User: The target is S-adenosylhomocysteine hydrolase from Betaproteobacteria, possibly just one domain of it, and the starting design is a 68-residue minibinder.

Target: MPKMNLEERIEMSIARSKPNVFLRKDFERFGGYDQVGRALRAAIRKGFLVKAGYGIYVKAKKSSITGNPIPVVPLVQLGLEALSKMGVEADVGASAKEYISGKSTQMPMAPVVNIGKARVARKIGFGGKQIRYEK

Starting design: MKFNLKPQKVTKKSLQETLDYLKEEAKKNPGSKLIRKAKKLLEKVMKEGPNSLAGQEYFAFAFEENKQ

Co-folded model of the target and the binder:
């Protein structure tokens, strides 16, 4: 059987994984820090992932308009997935909760995530938009 | 001159102004698939919200267009 190199092993792991979001630490089992870093940059170049923040990677799909890679899930969902992997208990913002529950007819305009008492310094974003944290 | 396809503040008003611009560009350039796709996508954003998958795709496109 042909041996898969580290890049190919990481690509297969991404393709087979159920989660959409990966942290840098999710790939430590494949090799050294620099080797993994190079493989992740290659996966981004090939369009398997997009970067959504420092050490935060998301499965990608091709934009129907440009063909460029974009996350497979909306920014709020990818933010919630990333925060959960970091051990942060988070939820959609208050405006979104009211809209989803039918208490409000006003569609939320900003990508807000409620982090409660947690302190999060991570910037999570894509395409010139970033998650806004509220408490 | 290029209109800013990604408004600084995303509101119902700014999205409608952007849609009005794209409607006019579609009339001026009826053969442009890019303009037609952008208009249709922004129409979906108006319905589903800027935080939907349609919003994600539109604003990524608009961000890339503003870099040019």
């Amino acid at each position: 059987m042909p041996k898969m190199n580290l890049e190919e092993r990481i690509e297969m792991s991404i393709a087979r994984s159920k989660p959409n979001v990966f942290l840098r630490k999710d790939f430590e089992r494949f090799g050294g820090y620099d080797q993994v870093g190079r493989a992740l940059r290659a996966a981004i170049r090939k369009g398997f992932l997009v970067k959504a923040g420092y050490g935060i990677y998301v499965k990608a799909k091709k934009s129907s308009i440009t063909g460029n890679p974009i996350p497979v899930v909306p920014l709020v969902q990818l933010g919630l997935e990333a925060l959960s992997k970091m051990g942060v208990e988070a939820d959609v913002g208050a405006s979104a909760k009211e809209y989803i529950s039918g208490k409000s007819t006003q569609m939320p305009m900003a990508p807000v995530v409620n982090i409660g008492k947690a302190r999060v310094a991570r910037k999570i974003g894509f395409g010139g938009k970033q998650i806004r944290y509220e408490k | 001159m290029k209109f800013n396809l990604k408004p600084q503040k995303v509101t119902k008003k700014s999205l409608q102004e952007t849609l009005d611009y794209l409607k006019e560009e579609a009339k001026k350039n009826p053969g442009s698939k890019l303009i037609r796709k952008a208009k249709k996508l922004l129409e979906k954003v108006m319905k589903e919200g800027p935080n939907s998958l349609a919003g994600q795709e539109y604003f990524a496109f608009a961000f890339e267009e503003n870099k040019q």

How does the binder sit?

Expert: Mostly on its third helix, against a site made largely of loops. Binder E57 hydrogen-bonds to target S63 and S64, while L53 and Q56 lie along the target's P71 to P74 stretch. Binder F59, A60 and F63 meet target F126 to K129. On the flanks, binder L41 and F61 rest against target I65, and binder K12, P50 and N51 reach target M109 to P111. All structures and effects on binding here come from a model, with no experiment behind them.

User: What does the substitution F61V in helix 3 do?

Expert: It is predicted to be very damaging compared with the start, our reference. Valine still meets target I65 and adds T66, so the contacts alone don't explain it. A short, beta-branched side chain may fill the space poorly and suit the helix less.

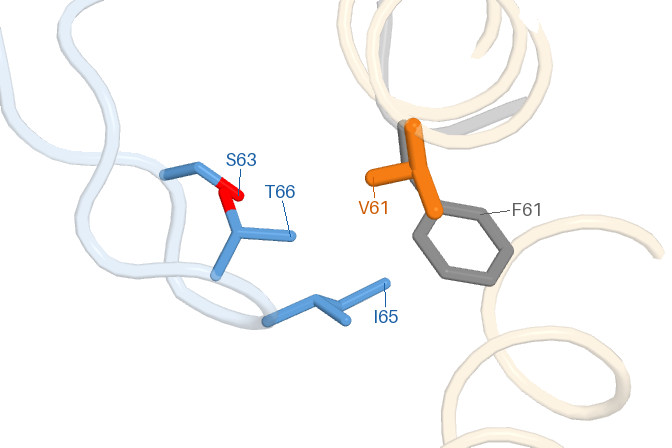
F61V near target S63, I65 and T66, with the old side chain gray, the new one orange and target residues blue. Only one of the repeated predictions is pictured each time, with dashes for its possible hydrogen bonds; some don't hold up in repeat predictions, and the text doesn't count them.

User: And Q56F, in the same helix?

Expert: The modelled interface deteriorates sharply. Phenylalanine keeps target P71 and P74 and reaches L75 and F126, but cannot make glutamine's hydrogen bond to the V73 backbone. Binder K37 and N51 lose their backbone bonds too. Extra nonpolar contact apparently cannot replace these polar links.

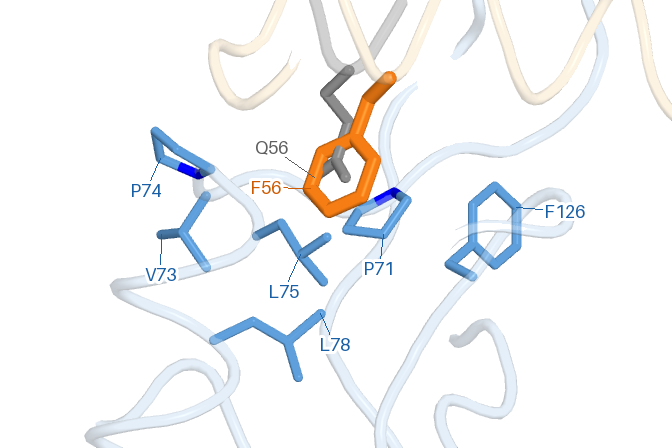
Q56F among target P71, V73, P74, L75 and F126.

User: Next door, how does E57Y fare?

Expert: It ranks far worse. Glutamate bonds to the hydroxyls of target S63 and S64 and to the S64 backbone, and lies against I70. With tyrosine, the model cannot place the binder reliably. A bulky ring probably fits this polar spot badly.

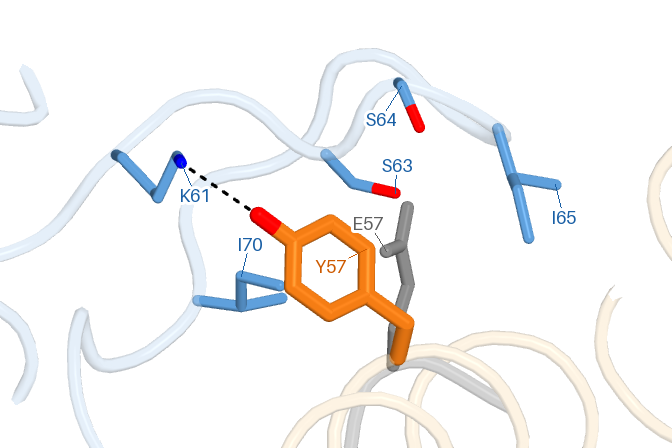
E57Y beside target S63, S64, I65 and I70.

User: What about K12S in helix 1?

Expert: It is predicted to be tolerated, with no gain. Lysine lies against target M109 and serine only grazes it, suggesting that this contact contributes little.

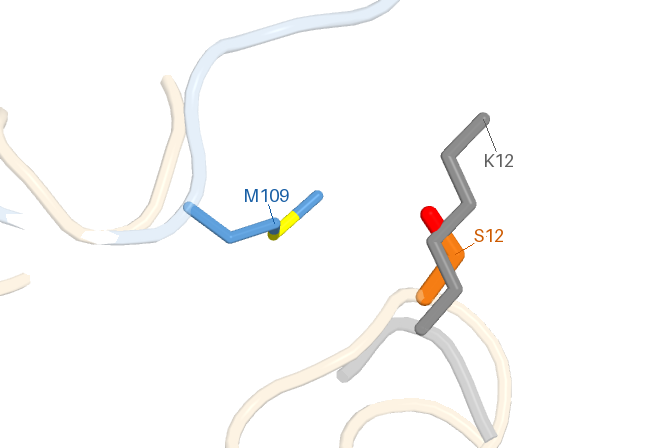
K12S next to target M109.

User: Back at position 61, what does F61M give?

Expert: Much the same rank as the reference. Methionine keeps target I65 and adds T66, while binder K37 loses its bond to the target S64 backbone. Valine reaches the same residues and does far worse, so length and flexibility may matter more than having a ring.

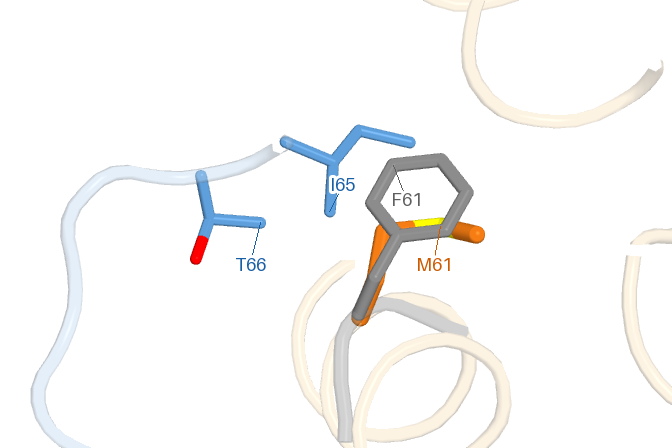
F61M with target I65 and T66.

User: The next step combines V10I+E48D. What happens?

Expert: The score hardly moves. Loop position 10 brushes target M109, and as isoleucine also K129. Position 48, in helix 2, skims target M107 with either acid. These are conservative substitutions at the fringe, and neither is kept.

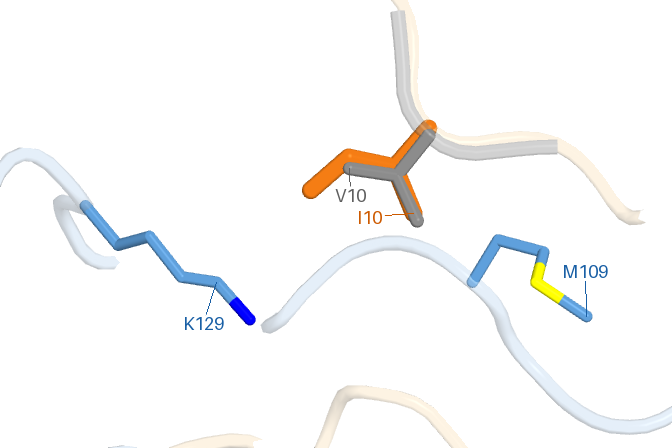
V10I near target M109 and K129.

User: And P50Y+F59Y?

Expert: That pair is far inferior by the score. In the reference, loop residue P50 rests on target M109 and F59 on target K129, but the variant's placement is uncertain. Losing proline's rigidity could disturb the loop, though the two effects cannot be separated.

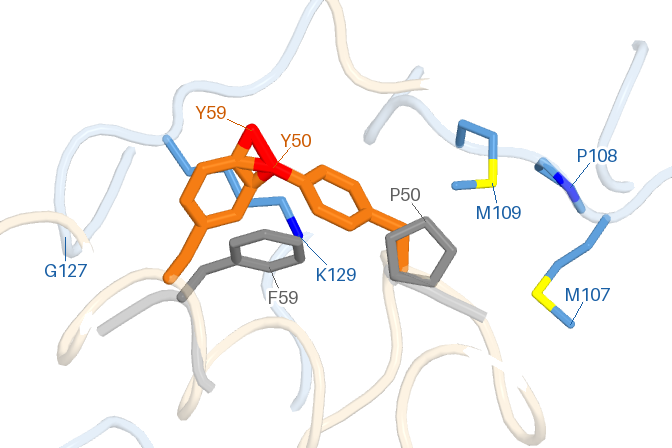
P50Y+F59Y with target M107, P108, M109, G127 and K129.

User: What comes of Y58F, in helix 3?

Expert: It is predicted to be advantageous and becomes the reference. Neither ring makes lasting contact with the target, and binder K37 loses its bond to the target S64 backbone, so contacts don't explain the gain. Removing the hydroxyl might help the binder's own packing.

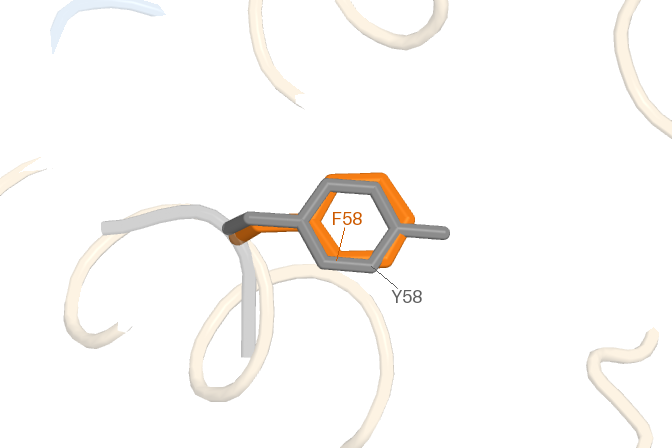
Y58F, with no target residue close enough to draw.

User: On that background, what does K47R do?

Expert: The ranking is essentially unchanged. Both side chains are long and positive, and from helix 2 both only skim target M107. Lysine stays.

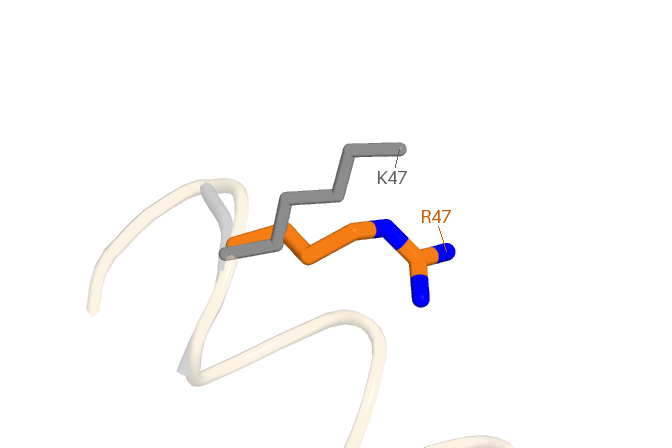
K47R, with no target residue near enough to show.

User: How about S52L+L53F?

Expert: The modelled interface deteriorates badly. Binder S52 grazes target P74, and L53, early in helix 3, sits on V73 and P74. With both enlarged, no dependable binding position emerges. Crowding is plausible, but either substitution could be responsible.

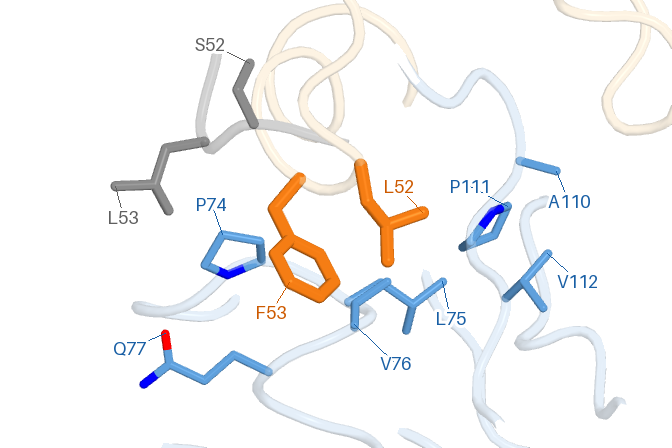
S52L+L53F laid onto the earlier design's pose, near target P74, L75, A110 and P111.

User: What is the outcome of Q56Y+F59S?

Expert: It ranks far below the reference, where Q56 bonds to the backbone of target P71, V73 and L75. Tyrosine loses those bonds and lies against P74, L75 and K129. Serine trades F59's contact with target K129 for a bond to the G127 backbone, and binder L53 gains target K61. The result echoes Q56F, although F59S may contribute.

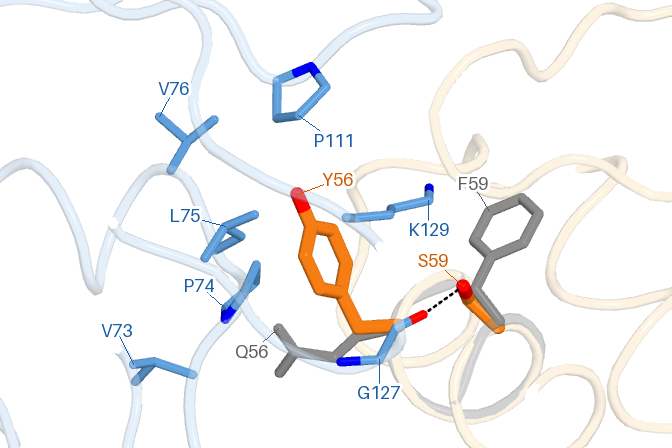
Q56Y+F59S with target V73, P74, L75, G127 and K129.

User: And N51S, in the loop before helix 3?

Expert: It is predicted to be damaging. Asparagine bonds to the backbone of target A110, whereas serine only brushes P74, L75, A110 and P111. It seems too small to offer either that bond or firm packing.

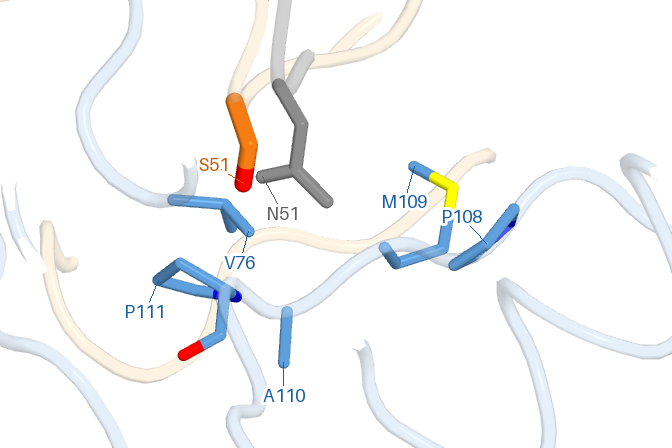
N51S facing target P108, M109, A110 and P111.

User: What about N51R+E57K?

Expert: The variant ranks far worse. Binder N51 bonds to target A110, and E57 to target S63, S64 and I65, but with both replaced the model finds no trustworthy arrangement. Lysine cannot accept hydrogen bonds as glutamate does, and arginine may be too large, though neither is isolated here.

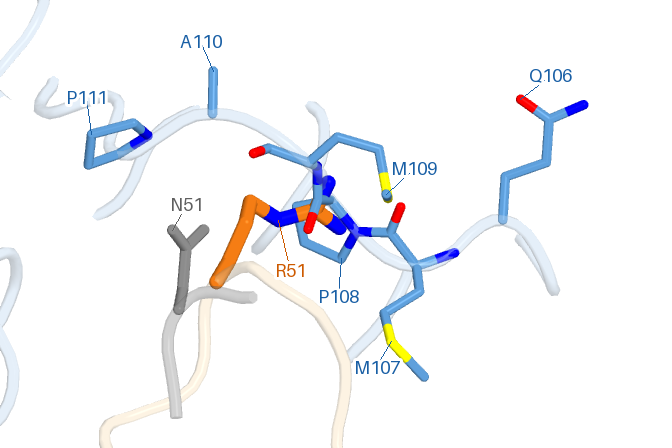
N51R laid onto the earlier design's pose, beside target M107 to P111.

User: How does E57Q compare?

Expert: It is predicted to be tolerated, level with the reference, and isn't kept. Glutamine retains the bonds to target S64 and the contact with I70, but loses S63 and the I65 backbone bond. Binder Q56 gains target F126. Hydrogen bonding to S64 may therefore matter more than negative charge.

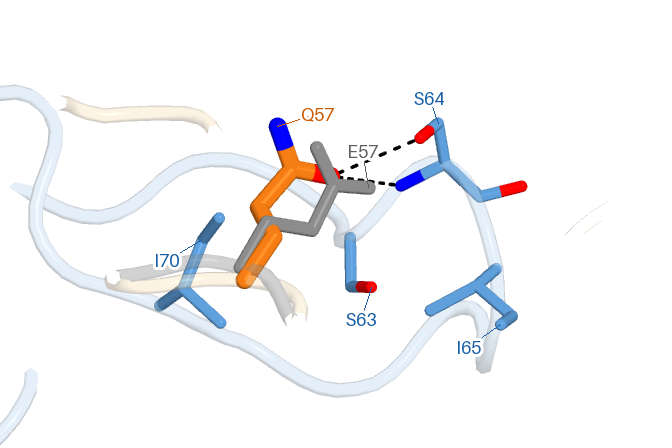
E57Q with target S63, S64, I65 and I70.

User: And L34W+F59H?

Expert: This step is far inferior by the score. Position 34, in helix 2, only grazes target I65 before and after. Histidine stays on target K129 and adds a hydrogen bond, while binder P50 and N51 gain bonds to target K129 and P108. These contacts don't account for the drop. Tryptophan might strain the binder's fold, or position 59 might prefer a nonpolar ring.

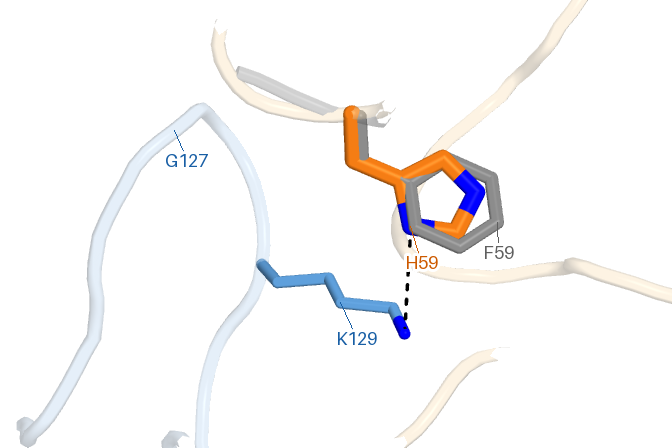
F59H beside target G127 and K129.

User: What does K12P+E57D do?

Expert: The modelled interface improves, and both substitutions enter the reference. Proline keeps the contact with target M109. Aspartate keeps the bonds to target S63 and S64 and the contact with I70, losing the I65 backbone bond. A shorter acid may hold the serines with less flexibility, and proline may steady the start of helix 1, but neither can be credited alone.

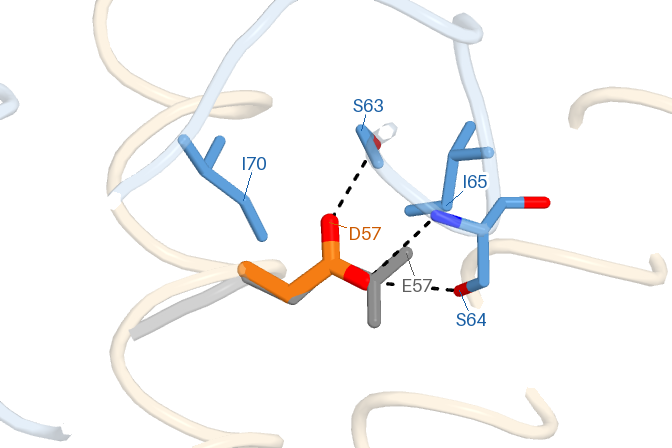
E57D with target S63, S64, I65 and I70.

User: From there, what about K47Q?

Expert: It makes no real difference to the rank and is left out. Glutamine skims target M107 as lysine does, and binder Q56 gains a bond to the target P71 backbone. Charge at position 47 appears unimportant.

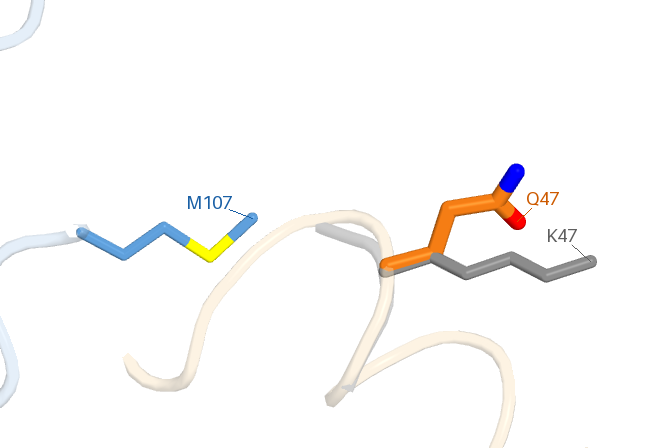
K47Q near target M107.

User: And Q8T+N51T?

Expert: The pair is predicted to be tolerated, without benefit, so the reference stands. Loop residue Q8 gives up target K129 and Q130. At 51, threonine exchanges the A110 backbone bond for packing against target P108, A110 and P111, perhaps helped by the methyl group serine lacks. Elsewhere, binder L53 gains target V72, P7 loses G128, and F63 trades G127 for K129. Gains and losses may offset each other.

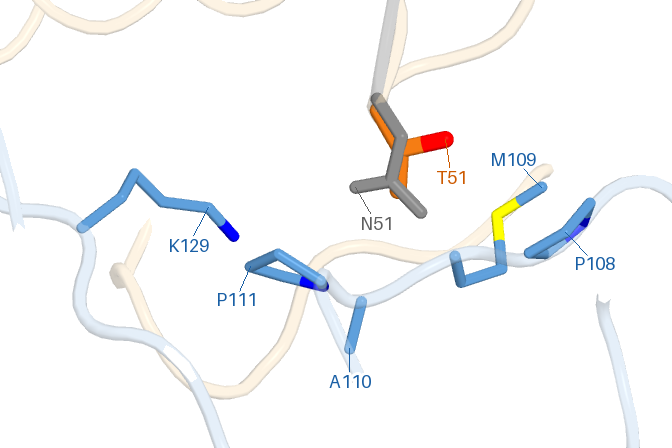
N51T with target P108, M109, A110 and P111.

User: What happens with L41V, in helix 2?

Expert: It ranks better and becomes the reference. Valine keeps leucine's contact with target I65, and binder A38 and D57 now pack against that residue too. The smaller side chain probably lets I65 settle closer to the binder.

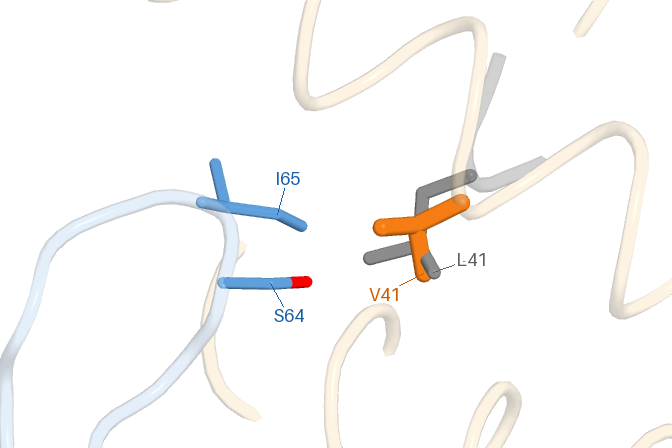
L41V beside target S64 and I65.

User: Which design is best overall?

Expert: The one carrying K12P+L41V+E57D+Y58F. It ranks far better than the start, and its interface is predicted with confidence.

Final design: MKFNLKPQKVTPKSLQETLDYLKEEAKKNPGSKLIRKAKKVLEKVMKEGPNSLAGQDFFAFAFEENKQ

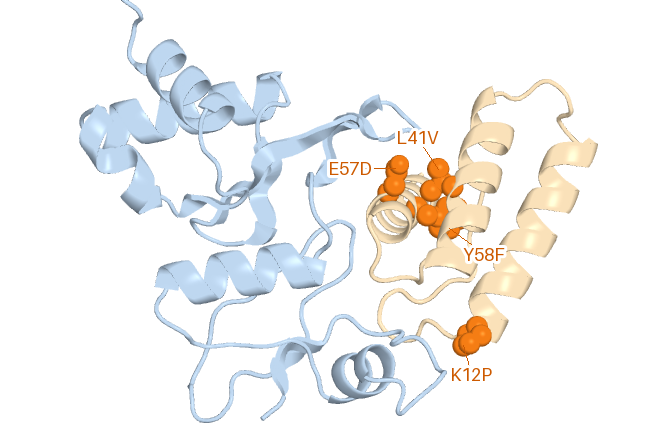
The final complex, with the target pale blue, the binder pale orange and side chains that differ from the start as orange spheres.

User: So what does this target want from a binder?

Expert: The predictions favor polar side chains that bond to its loops, surrounded by well-fitted nonpolar ones. Binder position 57 needs a hydrogen-bond acceptor for target S63 and S64: aspartate in the best design, with glutamate and glutamine workable. Position 56 favors glutamine, bonding to the target backbone around V73. At 51, asparagine reaches the target A110 backbone, and threonine may serve through packing.

Target I65 is best enclosed by binder L34, K37, A38, a compact V41 and F61, where methionine also fits. The best design keeps binder P50 on target M109, L53 on V73 and P74, and F59, A60 and F63 along target F126 to K129. Away from the contact surface, phenylalanine is favored at 58.

The predictions argue against aromatic rings at 56 or 57, valine at 61 and serine at 51. Bulkier residues at 50 to 53 and replacements of F59 also fare poorly, though only paired substitutions support that. Additional contacts alone are no guarantee of stronger predicted binding.